Side-chain changes in a minibinder against an AsnC/Lrp ligand binding domain protein

The target is a transcription regulator AsnC/Lrp ligand binding domain-containing protein, possibly a single domain of it, with this sequence: MVHAFIMVKTGAGESEQLLGPIRELEAVTEAHIVAGAYDVIAEVDTDAVYEVLKTASTRIQGLDGVADTKTYISLDD

The starting design is a minibinder of 81 residues: QNVEDLFEVDESAFSEYILRMIYDIVRELAEDYRKEGRRIIRVVLRAVILGGRRWAHLVITTQDIEDPSKQRVLEAHFLLN

Structure prediction before any mutation:
Amino acid sequence: MVHAFIMVKTGAGESEQLLGPIRELEAVTEAHIVAGAYDVIAEVDTDAVYEVLKTASTRIQGLDGVADTKTYISLDD
Amino acid sequence: QNVEDLFEVDESAFSEYILRMIYDIVRELAEDYRKEGRRIIRVVLRAVILGGRRWAHLVITTQDIEDPSKQRVLEAHFLLN
Repeated sequence: MVHAFIMVKTGAGESEQLLGPIRELEAVTEAHIVAGAYDVIAEVDTDAVYEVLKTASTRIQGLDGVADTKTYISLDD
Repeated sequence: QNVEDLFEVDESAFSEYILRMIYDIVRELAEDYRKEGRRIIRVVLRAVILGGRRWAHLVITTQDIEDPSKQRVLEAHFLLN
């Protein structure tokens, strides 16, 4: 089991409307609006590291309004 | 697309196990990107210290095949032991 956190930067005023689509992704266990350089933090659980990166790249970055992602993965977990 | 030719990495910074795993992951991502009409044009892998811990920092740059000016960056940190 792989646990990861995906930090999502959105366009101005878009973070709340992106929560639903992000939360609906199969790998995403929770998502929250946060303060700082990024706007949403998504917690992700998968069977493999590849699935974390696929979630960040094709599924989250492919959403309209997502500007950038930064992903943190523990290879020990 | 030969994924290994796109890597900018100091291989001595990582075990052979970690290198092989990351190469395989990026190869699978390259296939997914192709299905979306994108290709990988650059991969940077570096060992970094963040918060007193060692991480593999992976940065993948892709471009839209039909519009090469449309680029995206995927950035990931993998906690090492």

The site has a helical part, from target V49 to G62, and a strand part, from target D68 to S74, followed by L75 in a loop. The binder lays its first helix against the helical part, while its third strand pairs with the target strand through backbone hydrogen bonds. All structures and outcomes here are computed rather than measured, so read every effect on binding as a prediction. Each candidate is made from, and compared with, the best design so far, called the baseline.

If the starting design acquires F78I, which way is binding expected to move?

Prediction: Upward, most likely, and by a lot. On the binder's third strand, F78 rests against target V49, L53, I73 and L75. Isoleucine keeps only the contacts with I73 and L75, while binder L74 now reaches target L53. A compact, branched side chain may fit this hydrophobic patch better than a ring, letting its neighbours settle closer. F78I joins the baseline.

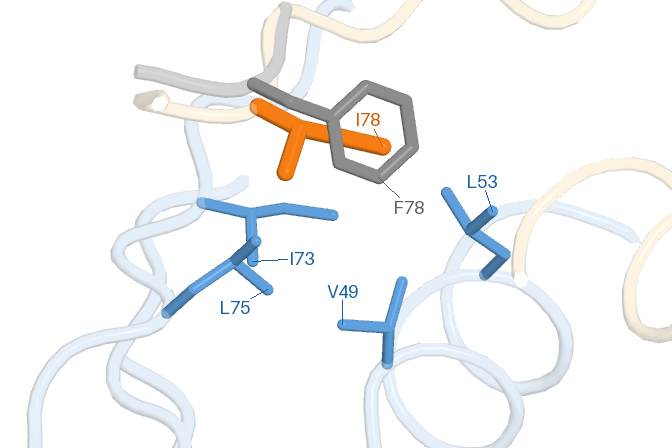
F78I is shown with target V49, L53, I73 and L75, with the old side chain in gray, the new one in orange and target residues in blue. Each close-up shows one of several predicted models, with close polar atoms joined by dashes; only those that persist from model to model count as bonds in the text.

Is W55Y/L58D predicted to make the binder stickier to the target?

Prediction: No, it is modelled as far less sticky. Both positions lie on the binder's second strand, where W55 leans on target Y72 and L58 just grazes target L53. The candidate has no reliable placement on the target, so its contacts cannot be read. A charge in a hydrophobic spot is a plausible cause, but the changes are not separated here. Neither is kept.

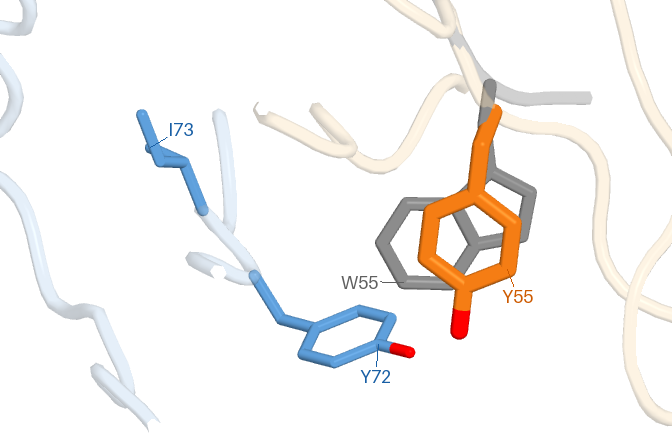
W55Y is shown with target Y72 and I73.

True or false: with I78Y, the binder is predicted to bind less well than the baseline.

Prediction: True, computed binding is much weaker. Binder I78 nestles against target I73 and L75, whereas the tyrosine version finds no dependable binding position. Isoleucine outranks both phenylalanine and tyrosine, which suggests that a ring is too bulky here, and burying a hydroxyl may add to the cost. I78 stays.

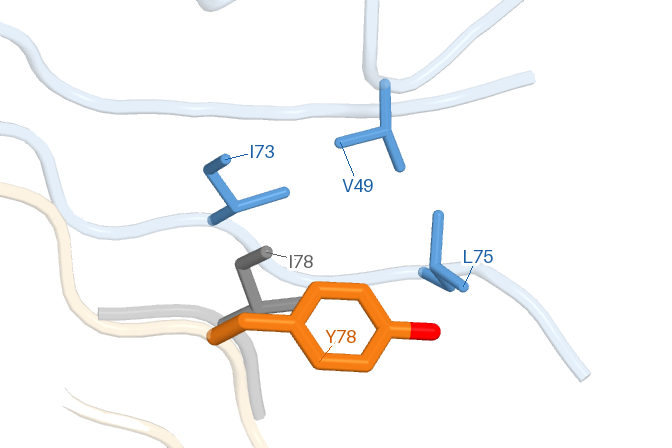
I78Y is shown with target V49, I73 and L75.

Where does the L74Q candidate land relative to the baseline?

Prediction: Far below it. L74, on the binder's third strand, touches L53, A56 and S57 of the target helix. Glutamine still meets L53 and S57, and even hydrogen bonds to S57, but it loses A56, and binder R72 parts from target Q61. The new bond apparently cannot repay the cost of moving a polar amide out of water and into a largely nonpolar spot. The baseline keeps L74.

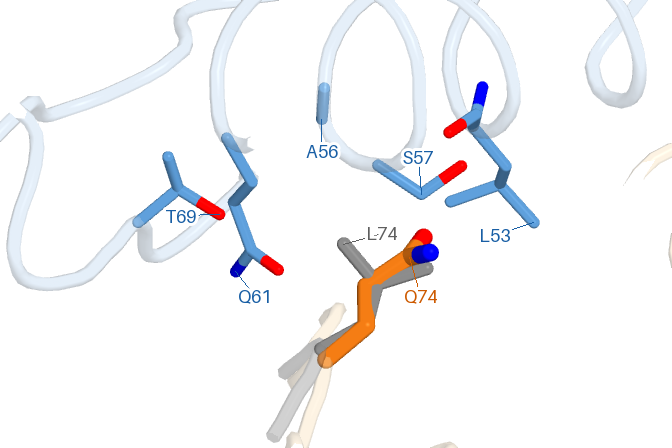
L74Q is shown with target L53, A56, S57, Q61 and T69.

Suppose the baseline takes on L29Q/R72L. In which direction would predicted binding go?

Prediction: Sharply downward, most likely. L29, in the binder's first helix, lies against target Y50, L53 and K54, and glutamine trades that packing for a hydrogen bond to target S57. On the binder's third strand, R72 touches target Q61, while leucine makes no lasting contact. Lost hydrophobic packing at position 29 could explain the drop, though either change may contribute. Both are set aside.

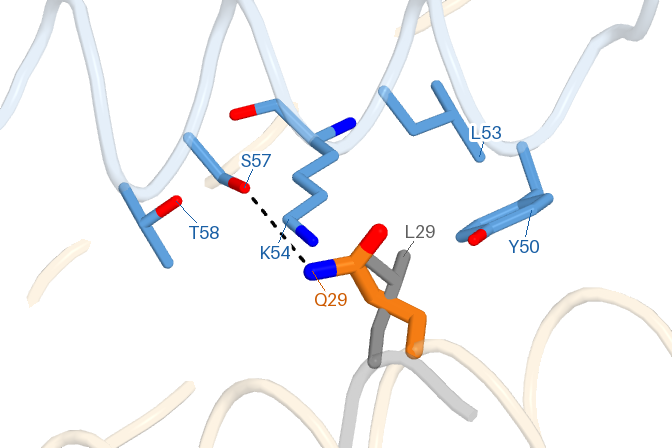
L29Q is shown with target Y50, L53, K54, S57 and T58.

Does L58A make the modelled binder stickier?

Prediction: No, it is expected to be much less sticky. Binder L58 only brushes target L53, yet with alanine the complex has no trustworthy arrangement. So faint a contact does not explain the loss. The leucine may instead support the binder's own core, holding the interface in shape. L58 is retained.

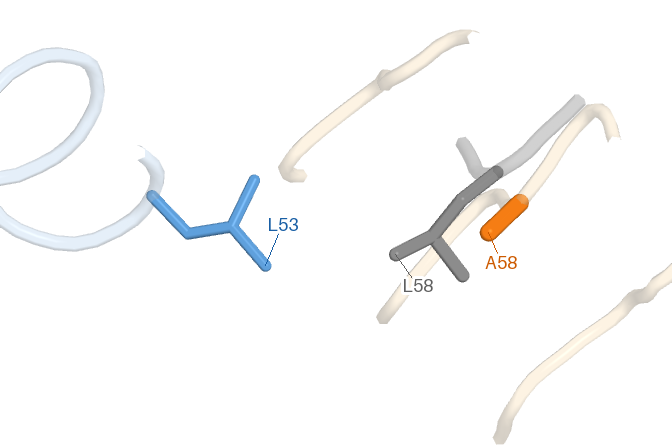
L58A is shown with target L53.

True or false: E28D leaves the binder with weaker predicted binding than the baseline.

Prediction: False, it is predicted to bind about as well. E28 in the binder's first helix rests on target Y50, and so does aspartate, which has the same charge on a shorter side chain. The extra reach seems unnecessary. With nothing gained, the baseline keeps E28.

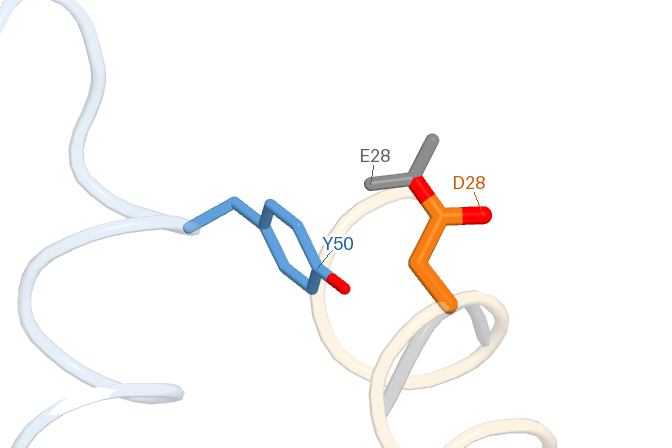
E28D is shown with target Y50.

Where does E36Q place the design against the baseline?

Prediction: Below it. Binder E36, farther along the first helix, touches target T58, and glutamine does the same, so the contacts do not account for the decline. One possibility is that the neutral amide gives up a longer-range attraction to the positively charged target K54. E36 stays.

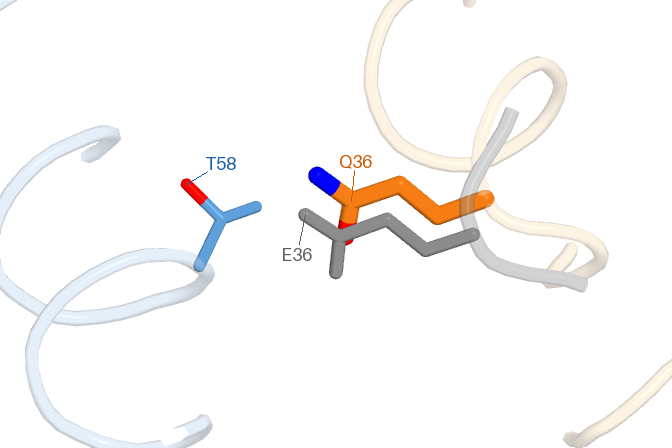
E36Q is shown with target T58.

If I25T is added to the baseline, which way does computed binding shift?

Prediction: Upward, most likely. In the binder's first helix, threonine sits against target V49 and Y50 just as isoleucine does. Elsewhere, binder M21 picks up target V49, and binder W55 loses touch with target Y72. Threonine is branched like isoleucine but smaller and more polar, and it may let the helix seat a little differently. I25T is carried forward with F78I.

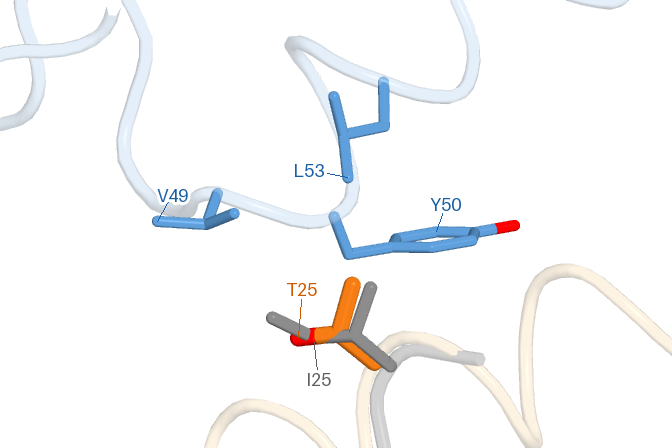
I25T is shown with target V49, Y50 and L53.

Is the binder expected to be stickier with M21E?

Prediction: No, far less sticky in the modelled complex. M21, in the binder's first helix, lies against target V49, while glutamate holds no stable contact with the target. A valine offers a carboxylate nothing to pair with, so the charge probably disfavours this nonpolar surface. The baseline keeps M21.

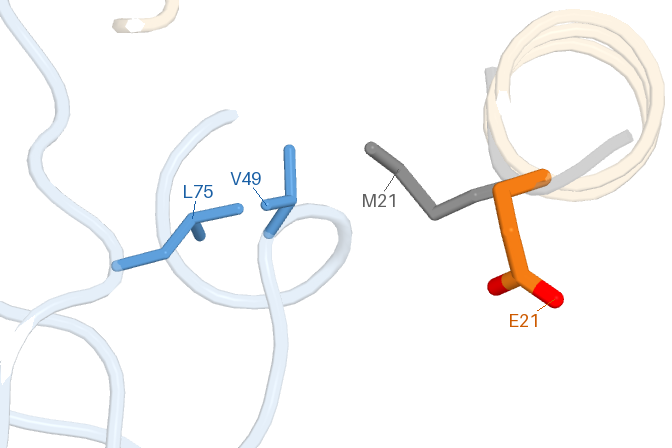
M21E is shown with target V49 and L75.

True or false: with L58R/L74A, predicted binding falls short of the baseline.

Prediction: True, it is predicted to fall a long way short. In the baseline, binder L58 skims target L53, and binder L74 covers target L53, A56 and S57. The candidate cannot be placed on the target with any certainty. Arginine may disturb the binder's core and alanine may leave a gap at the interface. Their shares are unknown, although each leucine also proves sensitive when changed alone. Neither change is kept.

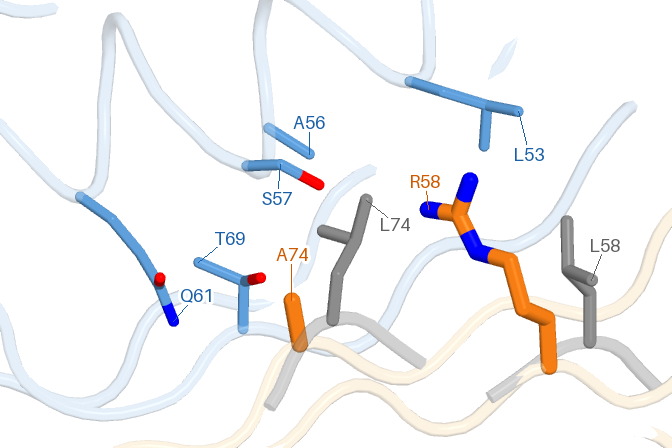
L58R/L74A is shown with target L53, A56, S57, Q61 and T69.

Where does the I18F/E75D candidate stand relative to the baseline?

Prediction: Above it. I18, in the binder's first helix, has only a glancing contact with target L75, and phenylalanine makes no consistent one. On the binder's third strand, D75 preserves both the contact of E75 with target K70 and its backbone pairing with target T71.

The gains appear elsewhere: binder Y33 hydrogen bonds to target S57, and binder E36 forms a salt bridge with target K54 and a hydrogen bond to target T58. This suggests a small adjustment of the helix, which cannot be credited to either change alone. Both join F78I and I25T in the baseline.

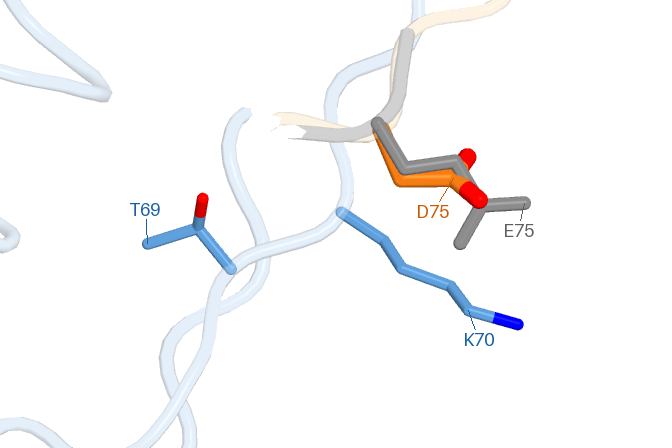
E75D is shown with target T69 and K70.

Were the baseline to acquire D32W, where would modelled binding head?

Prediction: Steeply downward, most likely. D32, in the binder's first helix, touches target Y50 and K54, with a hydrogen bond to the tyrosine and a salt bridge to the lysine. Tryptophan merely lies against K54. Binder E36 also loses its salt bridge to that lysine, while binder Y33 gains contact with target T58. Added bulk seems a poor substitute for well-placed negative charge. D32 stays.

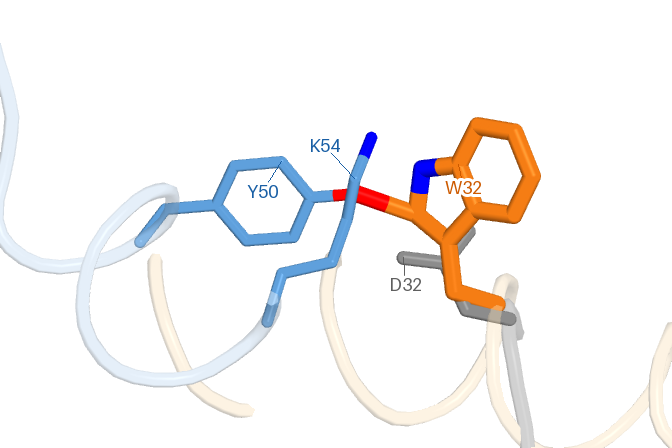
D32W is shown with target Y50 and K54.

Does R72M raise the binder's predicted stickiness?

Prediction: No, it is computed to be less sticky. Methionine touches target Q61 as arginine does, but the binder's helix loses polar contacts. Its Y33 no longer hydrogen bonds to target S57, though it now touches target T58, and its E36 gives up the salt bridge to target K54 and the hydrogen bond to T58. Arginine may therefore matter indirectly, through how the binder sits. The baseline keeps R72.

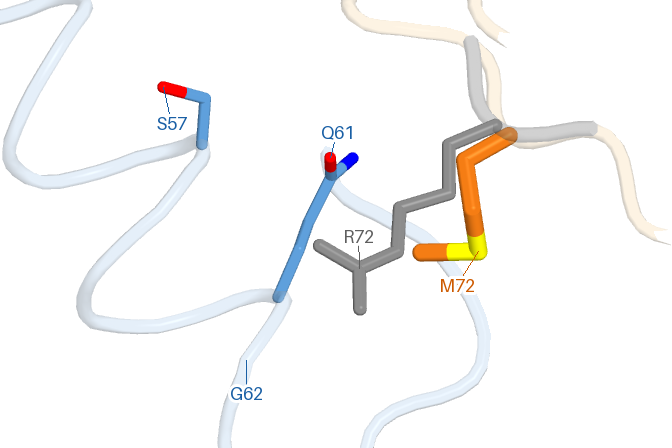
R72M is shown with target S57, Q61 and G62.

True or false: with M21I, the binder is expected to hold the target less well than the baseline does.

Prediction: False, its predicted hold is about the same. Binder M21 rests on target V49, which isoleucine only just reaches. Set beside M21E, this suggests that staying nonpolar matters more here than close packing. M21 remains in the baseline.

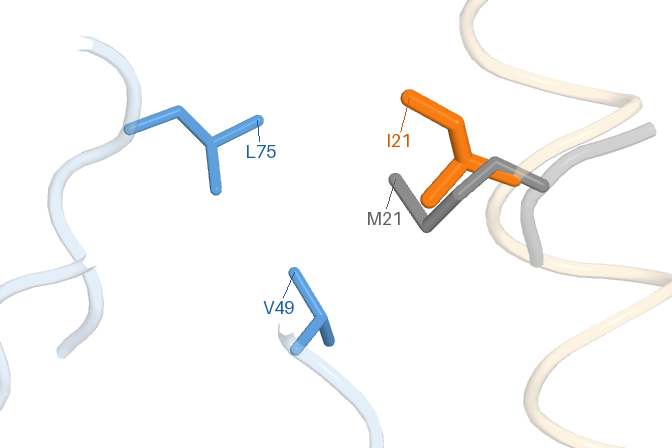
M21I is shown with target V49 and L75.

Where does the E28I candidate land compared with the baseline?

Prediction: On par. Isoleucine takes over the contact of binder E28 with target Y50, and binder R72 slips away from target Q61 at no evident cost. Since glutamate, aspartate and isoleucine fare alike, position 28 does not appear to need a charge. The baseline is unchanged.

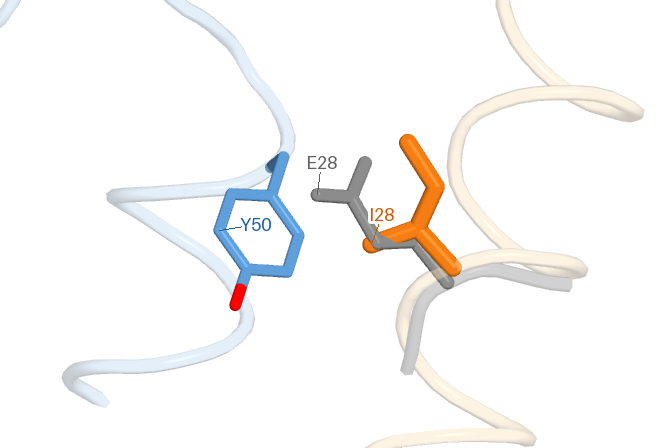
E28I is shown with target Y50.

The best design overall carries I18F/I25T/E75D/F78I and is predicted to bind far better than the start. Its interface is modelled with confidence and again includes the contact between binder W55 and target Y72.

Its sequence is: QNVEDLFEVDESAFSEYFLRMIYDTVRELAEDYRKEGRRIIRVVLRAVILGGRRWAHLVITTQDIEDPSKQRVLDAHILLN

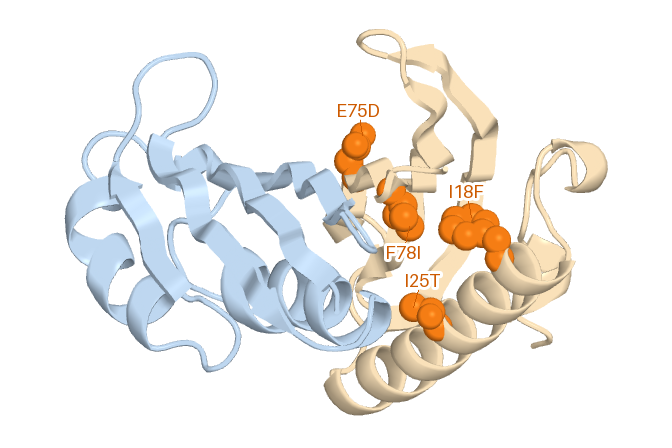
The whole final complex is shown with the target in pale blue, the binder in pale orange and the side chains that differ from the start as orange spheres.

Against this target, the predictions favor a binder strand whose backbone at positions 75, 77 and 79 pairs with target T71 and I73, with medium-sized aliphatic side chains alongside. That means leucine at binder 74 against target L53, A56 and S57, and isoleucine at binder 78 against target I73 and L75. They also favor leucine at binder 58, probably for structural support, and arginine at binder 72.

Along the binder's helix, they favor a nonpolar residue at 21 near target V49, threonine over isoleucine at 25, and probably leucine at 29. Acidic residues at binder 32 and 36 suit target K54, and together with binder Y33 they supply hydrogen bonds to target Y50, S57 and T58. Binder position 28 is tolerant, and F18 and D75 are supported only as a pair. The predictions argue against binder designs with an aromatic ring at 78, glutamine at 74, a small or charged residue at 58, a negative charge at 21, a bulky ring at 32 or a neutral amide at 36.